# Substitutions at the interface between an antibody Fv and CusF

The starting design was an antibody Fv sitting against the β-strands and neighbouring loops of the cation efflux system protein CusF, from an unclassified Variovorax. All structures and binding outcomes here were computed, and nothing was measured.

Target sequence: MAEGKVESVEPDSITISHGPVPSLKWPSMTMGFSKPDANAFAEVKPGDTVRFEFKEGGPMGYELLTVQRVQPGAKQ

Starting design: VH: QVQLQQSGAELARPGASVKLSCKASGYTFTSAIIQWLKQRPGQGLEWIGAIIPGSGTTKFTQKFKDKATLTADKSSTTAYMQLSSLASEDSAVYYCARQNLFYPRLDYWGQGTTLTVSS VL: QAVVTQESALTTSPGETVTLTCRSSTGAITEYHYVNWVQEKPDHLFTGLIGGTSNRLPGVPARFSGSLIGDKAALIITGAQTEDEAIYFCALQEHIVSVFGGGTKLTVL

Numbering runs sequentially along each chain rather than following an antibody scheme. Binder residues are marked VH or VL.

CDR-H3 lay at the centre, where VH Leu101 made a backbone-to-backbone hydrogen bond with CusF Gly32. VL His95 covered CusF Ser17, His18, Ser28 and Met29, while VH Ile52 and Thr30 met CusF Glu7 and Glu10, respectively.

## Round 1: VH p.Pro104Ala

This substitution ranked lower than the starting design. The CDR-H3 proline had rested against CusF Met29 and Met31, and the alanine variant could not be placed reliably. The ring may have supplied both a nonpolar surface for the methionines and a restraint on the loop.

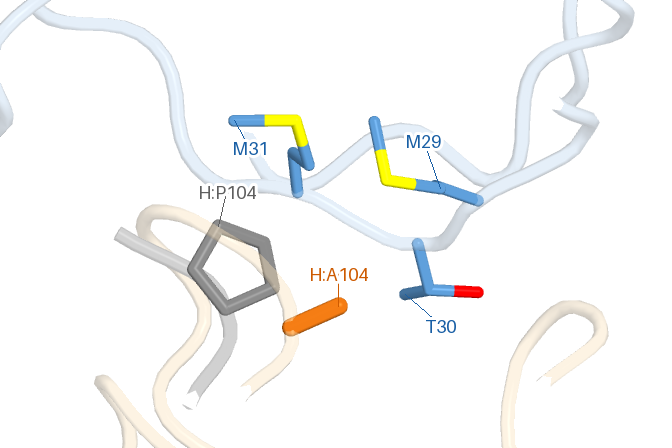
VH p.Pro104Ala beside CusF Met29, Thr30 and Met31, with the old side chain gray, the new one orange and target residues blue. The close-ups each come from a single predicted structure, whose polar contacts are dashed; the description keeps to bonds found in a majority of the models.

## Round 2: VH p.Ile52Arg

The modelled interaction got much weaker with arginine at this CDR-H2 position. Isoleucine had packed against CusF Glu7, but the variant gave no dependable binding arrangement. Although opposite charges attract, a long, charged side chain probably fitted poorly in space suited to a compact hydrophobic one.

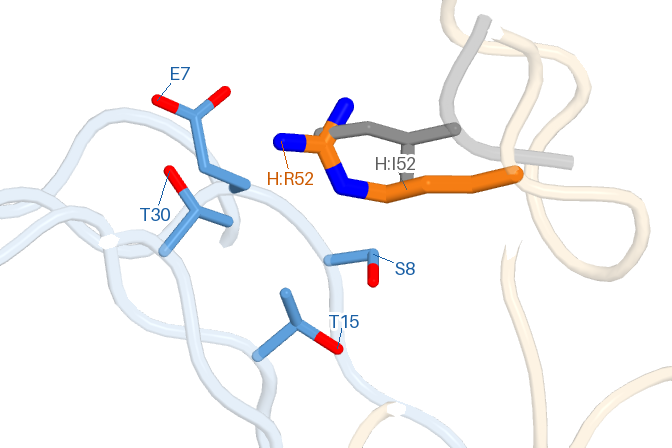
VH p.Ile52Arg near CusF Glu7, Ser8, Thr15 and Thr30.

## Round 3: VH p.Leu101Trp

Tryptophan here was expected to hurt binding. Besides its backbone hydrogen bond, leucine had contacted CusF Thr15, Thr30 and Met31. The variant's placement was uncertain, but the indole may have been too bulky to let the two backbones meet.

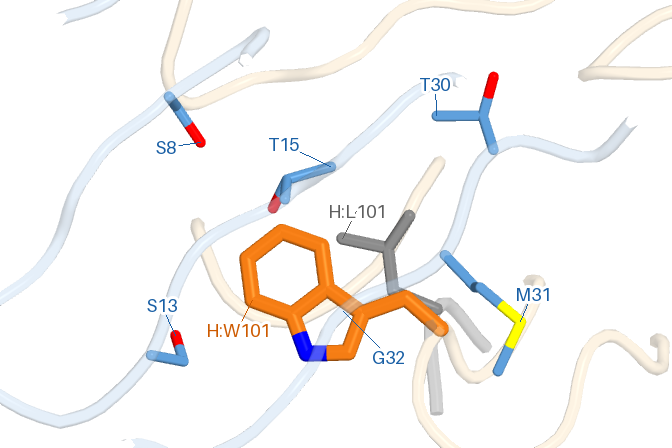
VH p.Leu101Trp with CusF Thr15, Thr30, Met31 and Gly32.

## Round 4: VH p.Ile33Val/p.Thr57Arg

The pair ranked higher than the start and became the current lead. VH Thr57 had only grazed CusF Glu7, whereas arginine packed against it and formed a salt bridge, despite the nearby positive charge of CusF Lys5. VH position 33 had no consistent target contact before or after, and VH Tyr103 lost its packing against CusF Gly61.

The salt bridge is a plausible explanation, although neither substitution was tested alone.

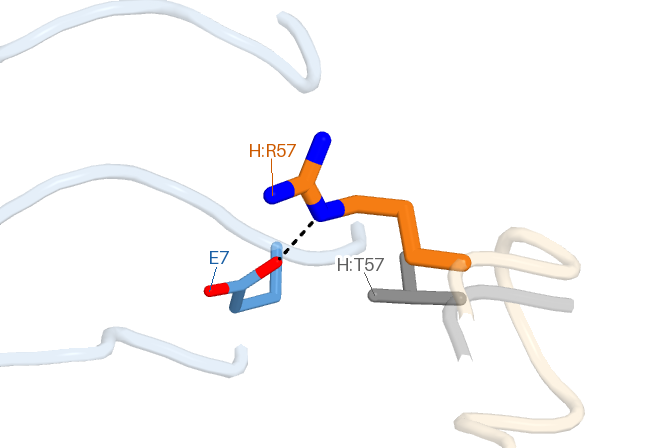
VH p.Thr57Arg beside CusF Glu7.

## Round 5: VH p.Leu101Thr / VL p.Tyr32Phe

The ranking hardly moved, and neither substitution was kept. Threonine preserved leucine's packing partners and backbone hydrogen bond, suggesting that a smaller residue could serve there. In CDR-L1, phenylalanine retained tyrosine's contact with CusF Pro22 and added Lys25. VH Thr30 and Ser55 also exchanged some contacts along CusF Glu7, Ser8 and Glu10.

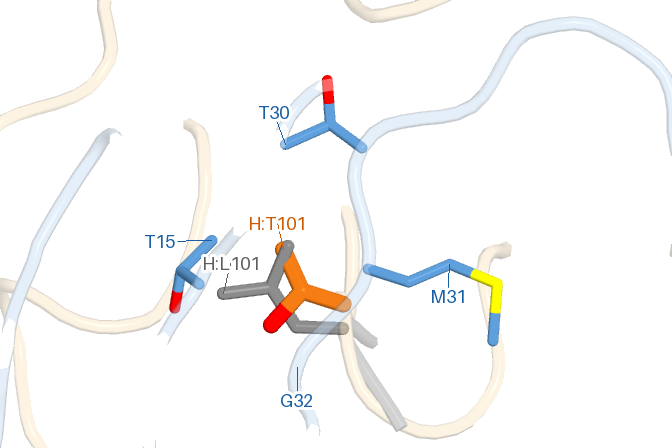
VH p.Leu101Thr among CusF Thr15, Thr30, Met31 and Gly32.

## Round 6: VH p.Phe102Leu/p.Tyr103Leu

Replacing both CDR-H3 aromatics weakened the modelled interaction. VH Phe102 had lain against CusF Ser13, Gly32 and Phe33, while its replacement reached only Met60. VH Tyr103 had packed against CusF Met60 and hydrogen-bonded to the backbone of Pro59, Met60 and Gly61, but leucine there made no lasting contact.

New contacts elsewhere, with CusF Pro46 and His18, apparently did not compensate. The loss cannot be assigned to either ring individually.

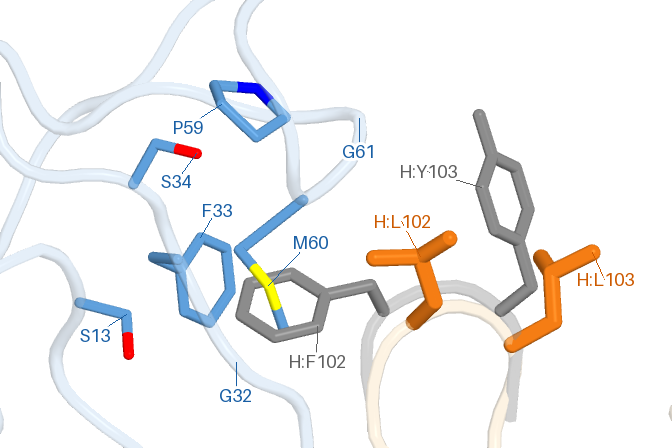
VH p.Phe102Leu/p.Tyr103Leu with CusF Ser13, Gly32, Phe33 and Pro59 to Gly61.

## Round 7: VH p.Leu106Ile

This variant ranked about level with the current lead and was set aside. Neither isomer consistently touched CusF, which fits a conservative change away from the contact surface.

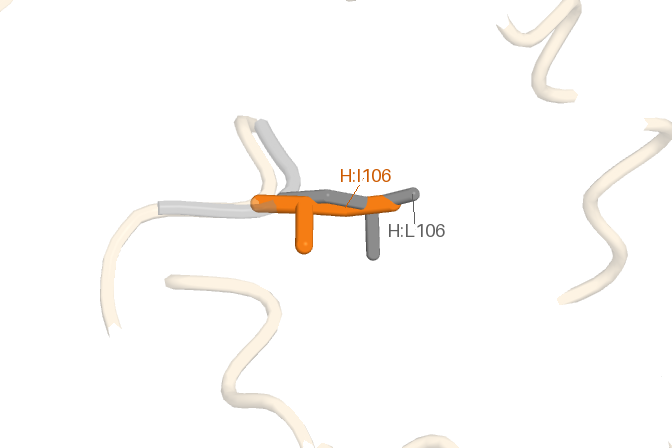
VH p.Leu106Ile, with no CusF residue close enough to be drawn.

## Round 8: VL p.Ile96Tyr

The modelled interaction got stronger, and the tyrosine was carried forward. Isoleucine at this CDR-L3 position had contacted only CusF Thr30. Tyrosine kept that packing, added a backbone hydrogen bond to Thr30, and both packed against and hydrogen-bonded to CusF Glu7. Its longer reach and terminal hydroxyl probably let it span the two strands.

The surroundings shifted too. VL His95 traded hydrogen bonds with CusF Met29 and Thr30 for one to the His18 backbone, VH Ser55 gained contact with CusF Pro46, and VH Pro104 lost CusF Met29.

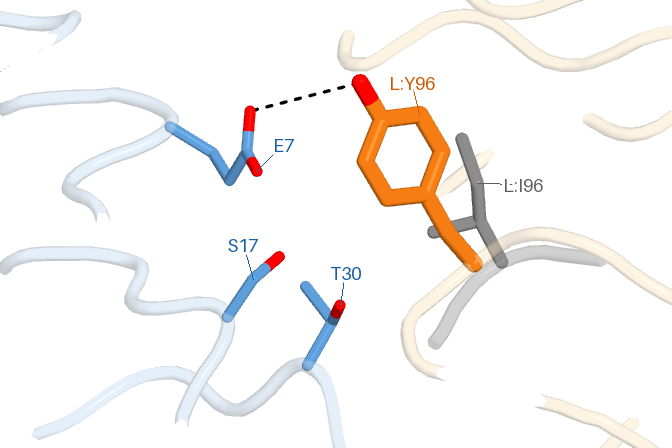
VL p.Ile96Tyr near CusF Glu7, Ser17 and Thr30.

## Round 9: VH p.Ile52Lys

Lysine ranked far below the current lead. It replaced the isoleucine lying against CusF Glu7 and, like arginine, left the complex without a reliable placement. Together, the two results suggest that this position needed nonpolar packing more than a charge partner for the glutamate.

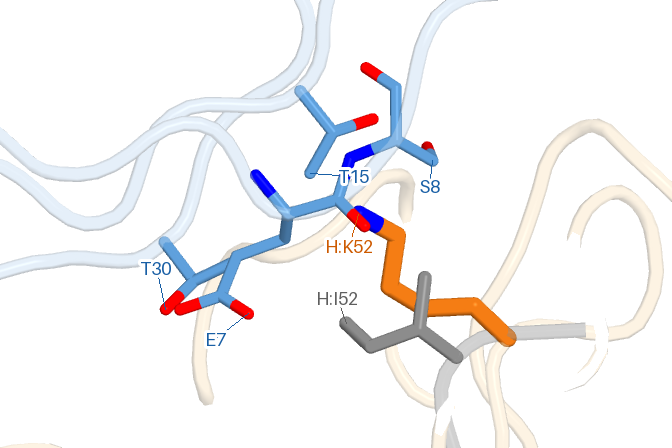
VH p.Ile52Lys laid onto the earlier design's pose, with CusF Glu7, Ser8, Thr15 and Thr30.

## Round 10: VH p.Ser31His

Histidine was expected to help, and it joined the current lead. The CDR-H1 serine had made no persistent contact, whereas histidine hydrogen-bonded to CusF Asp12 and packed against Met60. An imidazole offers both polar atoms and a flat face, which likely suited these two different neighbours.

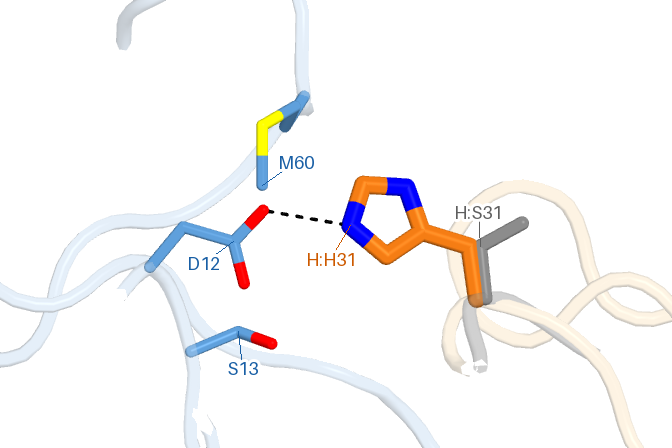
VH p.Ser31His beside CusF Asp12, Ser13 and Met60.

## Round 11: VL p.Tyr96Ser

With serine, the modelled interaction became much weaker. Tyrosine's packing and hydrogen bonds with CusF Glu7 and Thr30 gave way to glancing contacts with Ser17, Ser28 and Thr30. Neighbouring VL His95 also lost its hold on CusF Ser17, His18 and Met29, although VH Leu101 gained CusF Met31. A hydroxyl without the ring's reach and bulk was apparently insufficient.

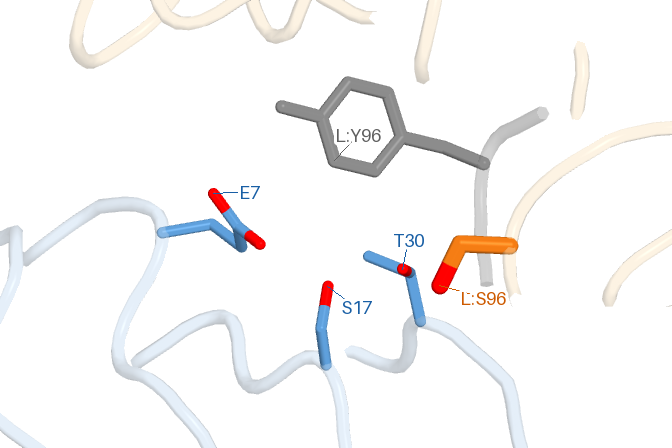
VL p.Tyr96Ser near CusF Glu7, Ser17 and Thr30.

## Round 12: VH p.Gly54Pro

Proline lowered the ranking. It packed against CusF Ser8 and Glu10, which glycine had merely brushed, so the contacts do not explain the decline. Its restricted backbone may have suited the CDR-H2 loop poorly.

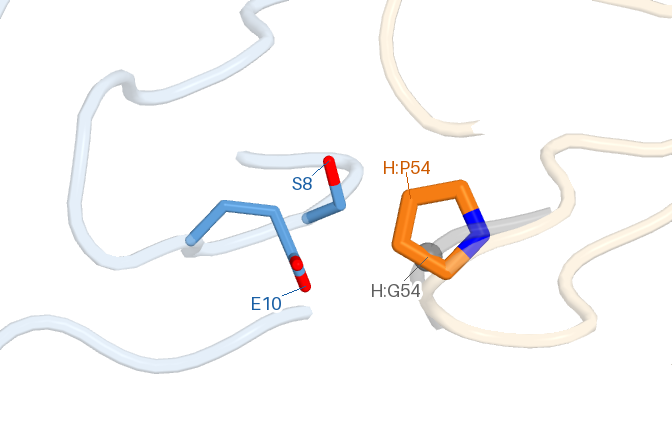
VH p.Gly54Pro beside CusF Ser8 and Glu10.

## Round 13: VL p.Tyr34Phe

Removing this hydroxyl left predicted binding essentially unchanged, so tyrosine stayed. Both rings rested on CusF Pro27 and Met29, and VH Pro104 regained contact with that methionine. This nonpolar patch seemed indifferent to the hydroxyl.

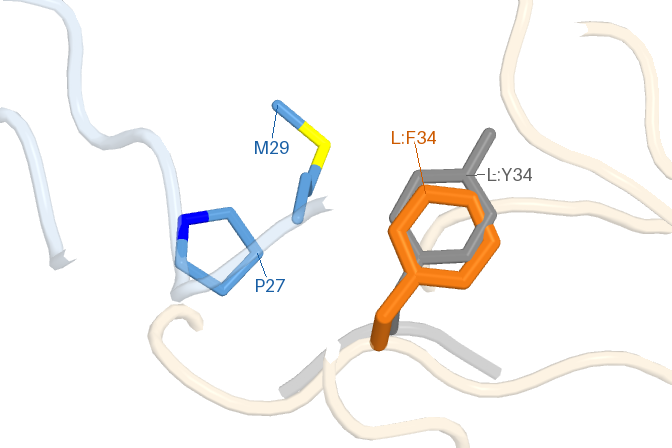
VL p.Tyr34Phe with CusF Pro27 and Met29.

## Round 14: VH p.Phe102Trp

The larger aromatic was expected neither to help nor to hurt and was not adopted. Phenylalanine had packed against CusF Ser13, Gly32 and Met60, while tryptophan only skimmed Met31 and Met60. Added packing of VH Leu101 on CusF Met31 and VH Pro104 on CusF Met29 may have offset the loss.

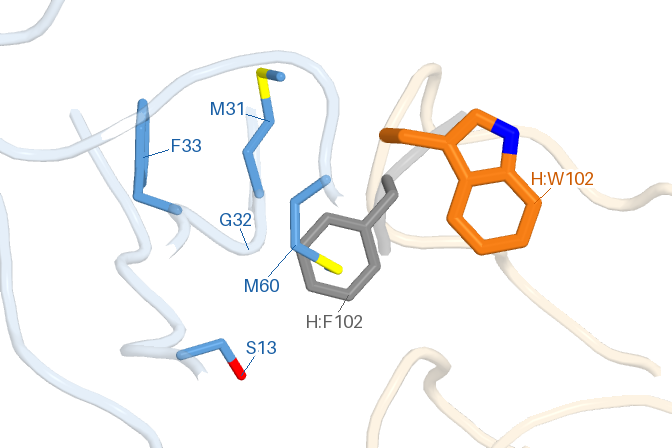
VH p.Phe102Trp among CusF Ser13, Met31, Gly32, Phe33 and Met60.

## Round 15: VH p.Gly54Arg

This variant ranked much lower than the current lead. Where glycine had made little contact, arginine packed against CusF Ser8 and Glu10 and hydrogen-bonded to the Val9 backbone. However, VH Ser55 lost CusF Pro46, VL Tyr96 lost its backbone hydrogen bond to CusF Thr30, and VH Thr30 swapped packing on CusF Glu10 for a hydrogen bond.

Since proline also added local contacts yet fared worse, the loop may depend on glycine's small size or backbone freedom.

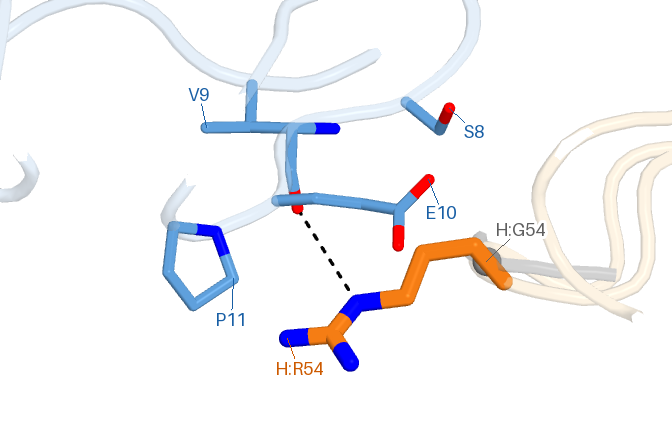
VH p.Gly54Arg alongside CusF Ser8, Val9, Glu10 and Pro11.

## The final design and what CusF wants from a binder

The best design emerged from round 10 and carried VH p.Ser31His/p.Ile33Val/p.Thr57Arg with VL p.Ile96Tyr. It ranked far higher than the start, with moderate confidence in its predicted interface.

Final design: VH: QVQLQQSGAELARPGASVKLSCKASGYTFTHAVIQWLKQRPGQGLEWIGAIIPGSGRTKFTQKFKDKATLTADKSSTTAYMQLSSLASEDSAVYYCARQNLFYPRLDYWGQGTTLTVSS VL: QAVVTQESALTTSPGETVTLTCRSSTGAITEYHYVNWVQEKPDHLFTGLIGGTSNRLPGVPARFSGSLIGDKAALIITGAQTEDEAIYFCALQEHYVSVFGGGTKLTVL

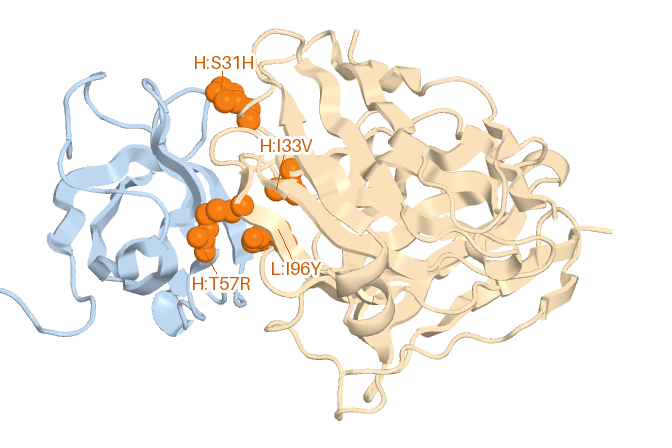
The whole final complex, with CusF pale blue, the binder pale orange and side chains that differ from the start as orange spheres.

The predictions favor surrounding CusF Glu7 with a compact hydrophobic residue at VH 52, a tyrosine at VL 96 that also reaches CusF Thr30, and probably an arginine at VH 57, tested only alongside VH Val33. They also favor histidine at VH 31, linking CusF Asp12 and Met60.

In CDR-H3, they favor a modestly sized residue at VH 101 with its backbone bonded to CusF Gly32, aromatic character across VH 102 and 103, and proline at VH 104. Either tyrosine or phenylalanine suits VL 34. VL His95 makes extensive contacts but was never varied.

The changes predicted to hurt are a positive charge at VH 52, proline or arginine in place of VH Gly54, tryptophan at VH 101, leucines at both VH 102 and 103, alanine at VH 104, and serine at VL 96.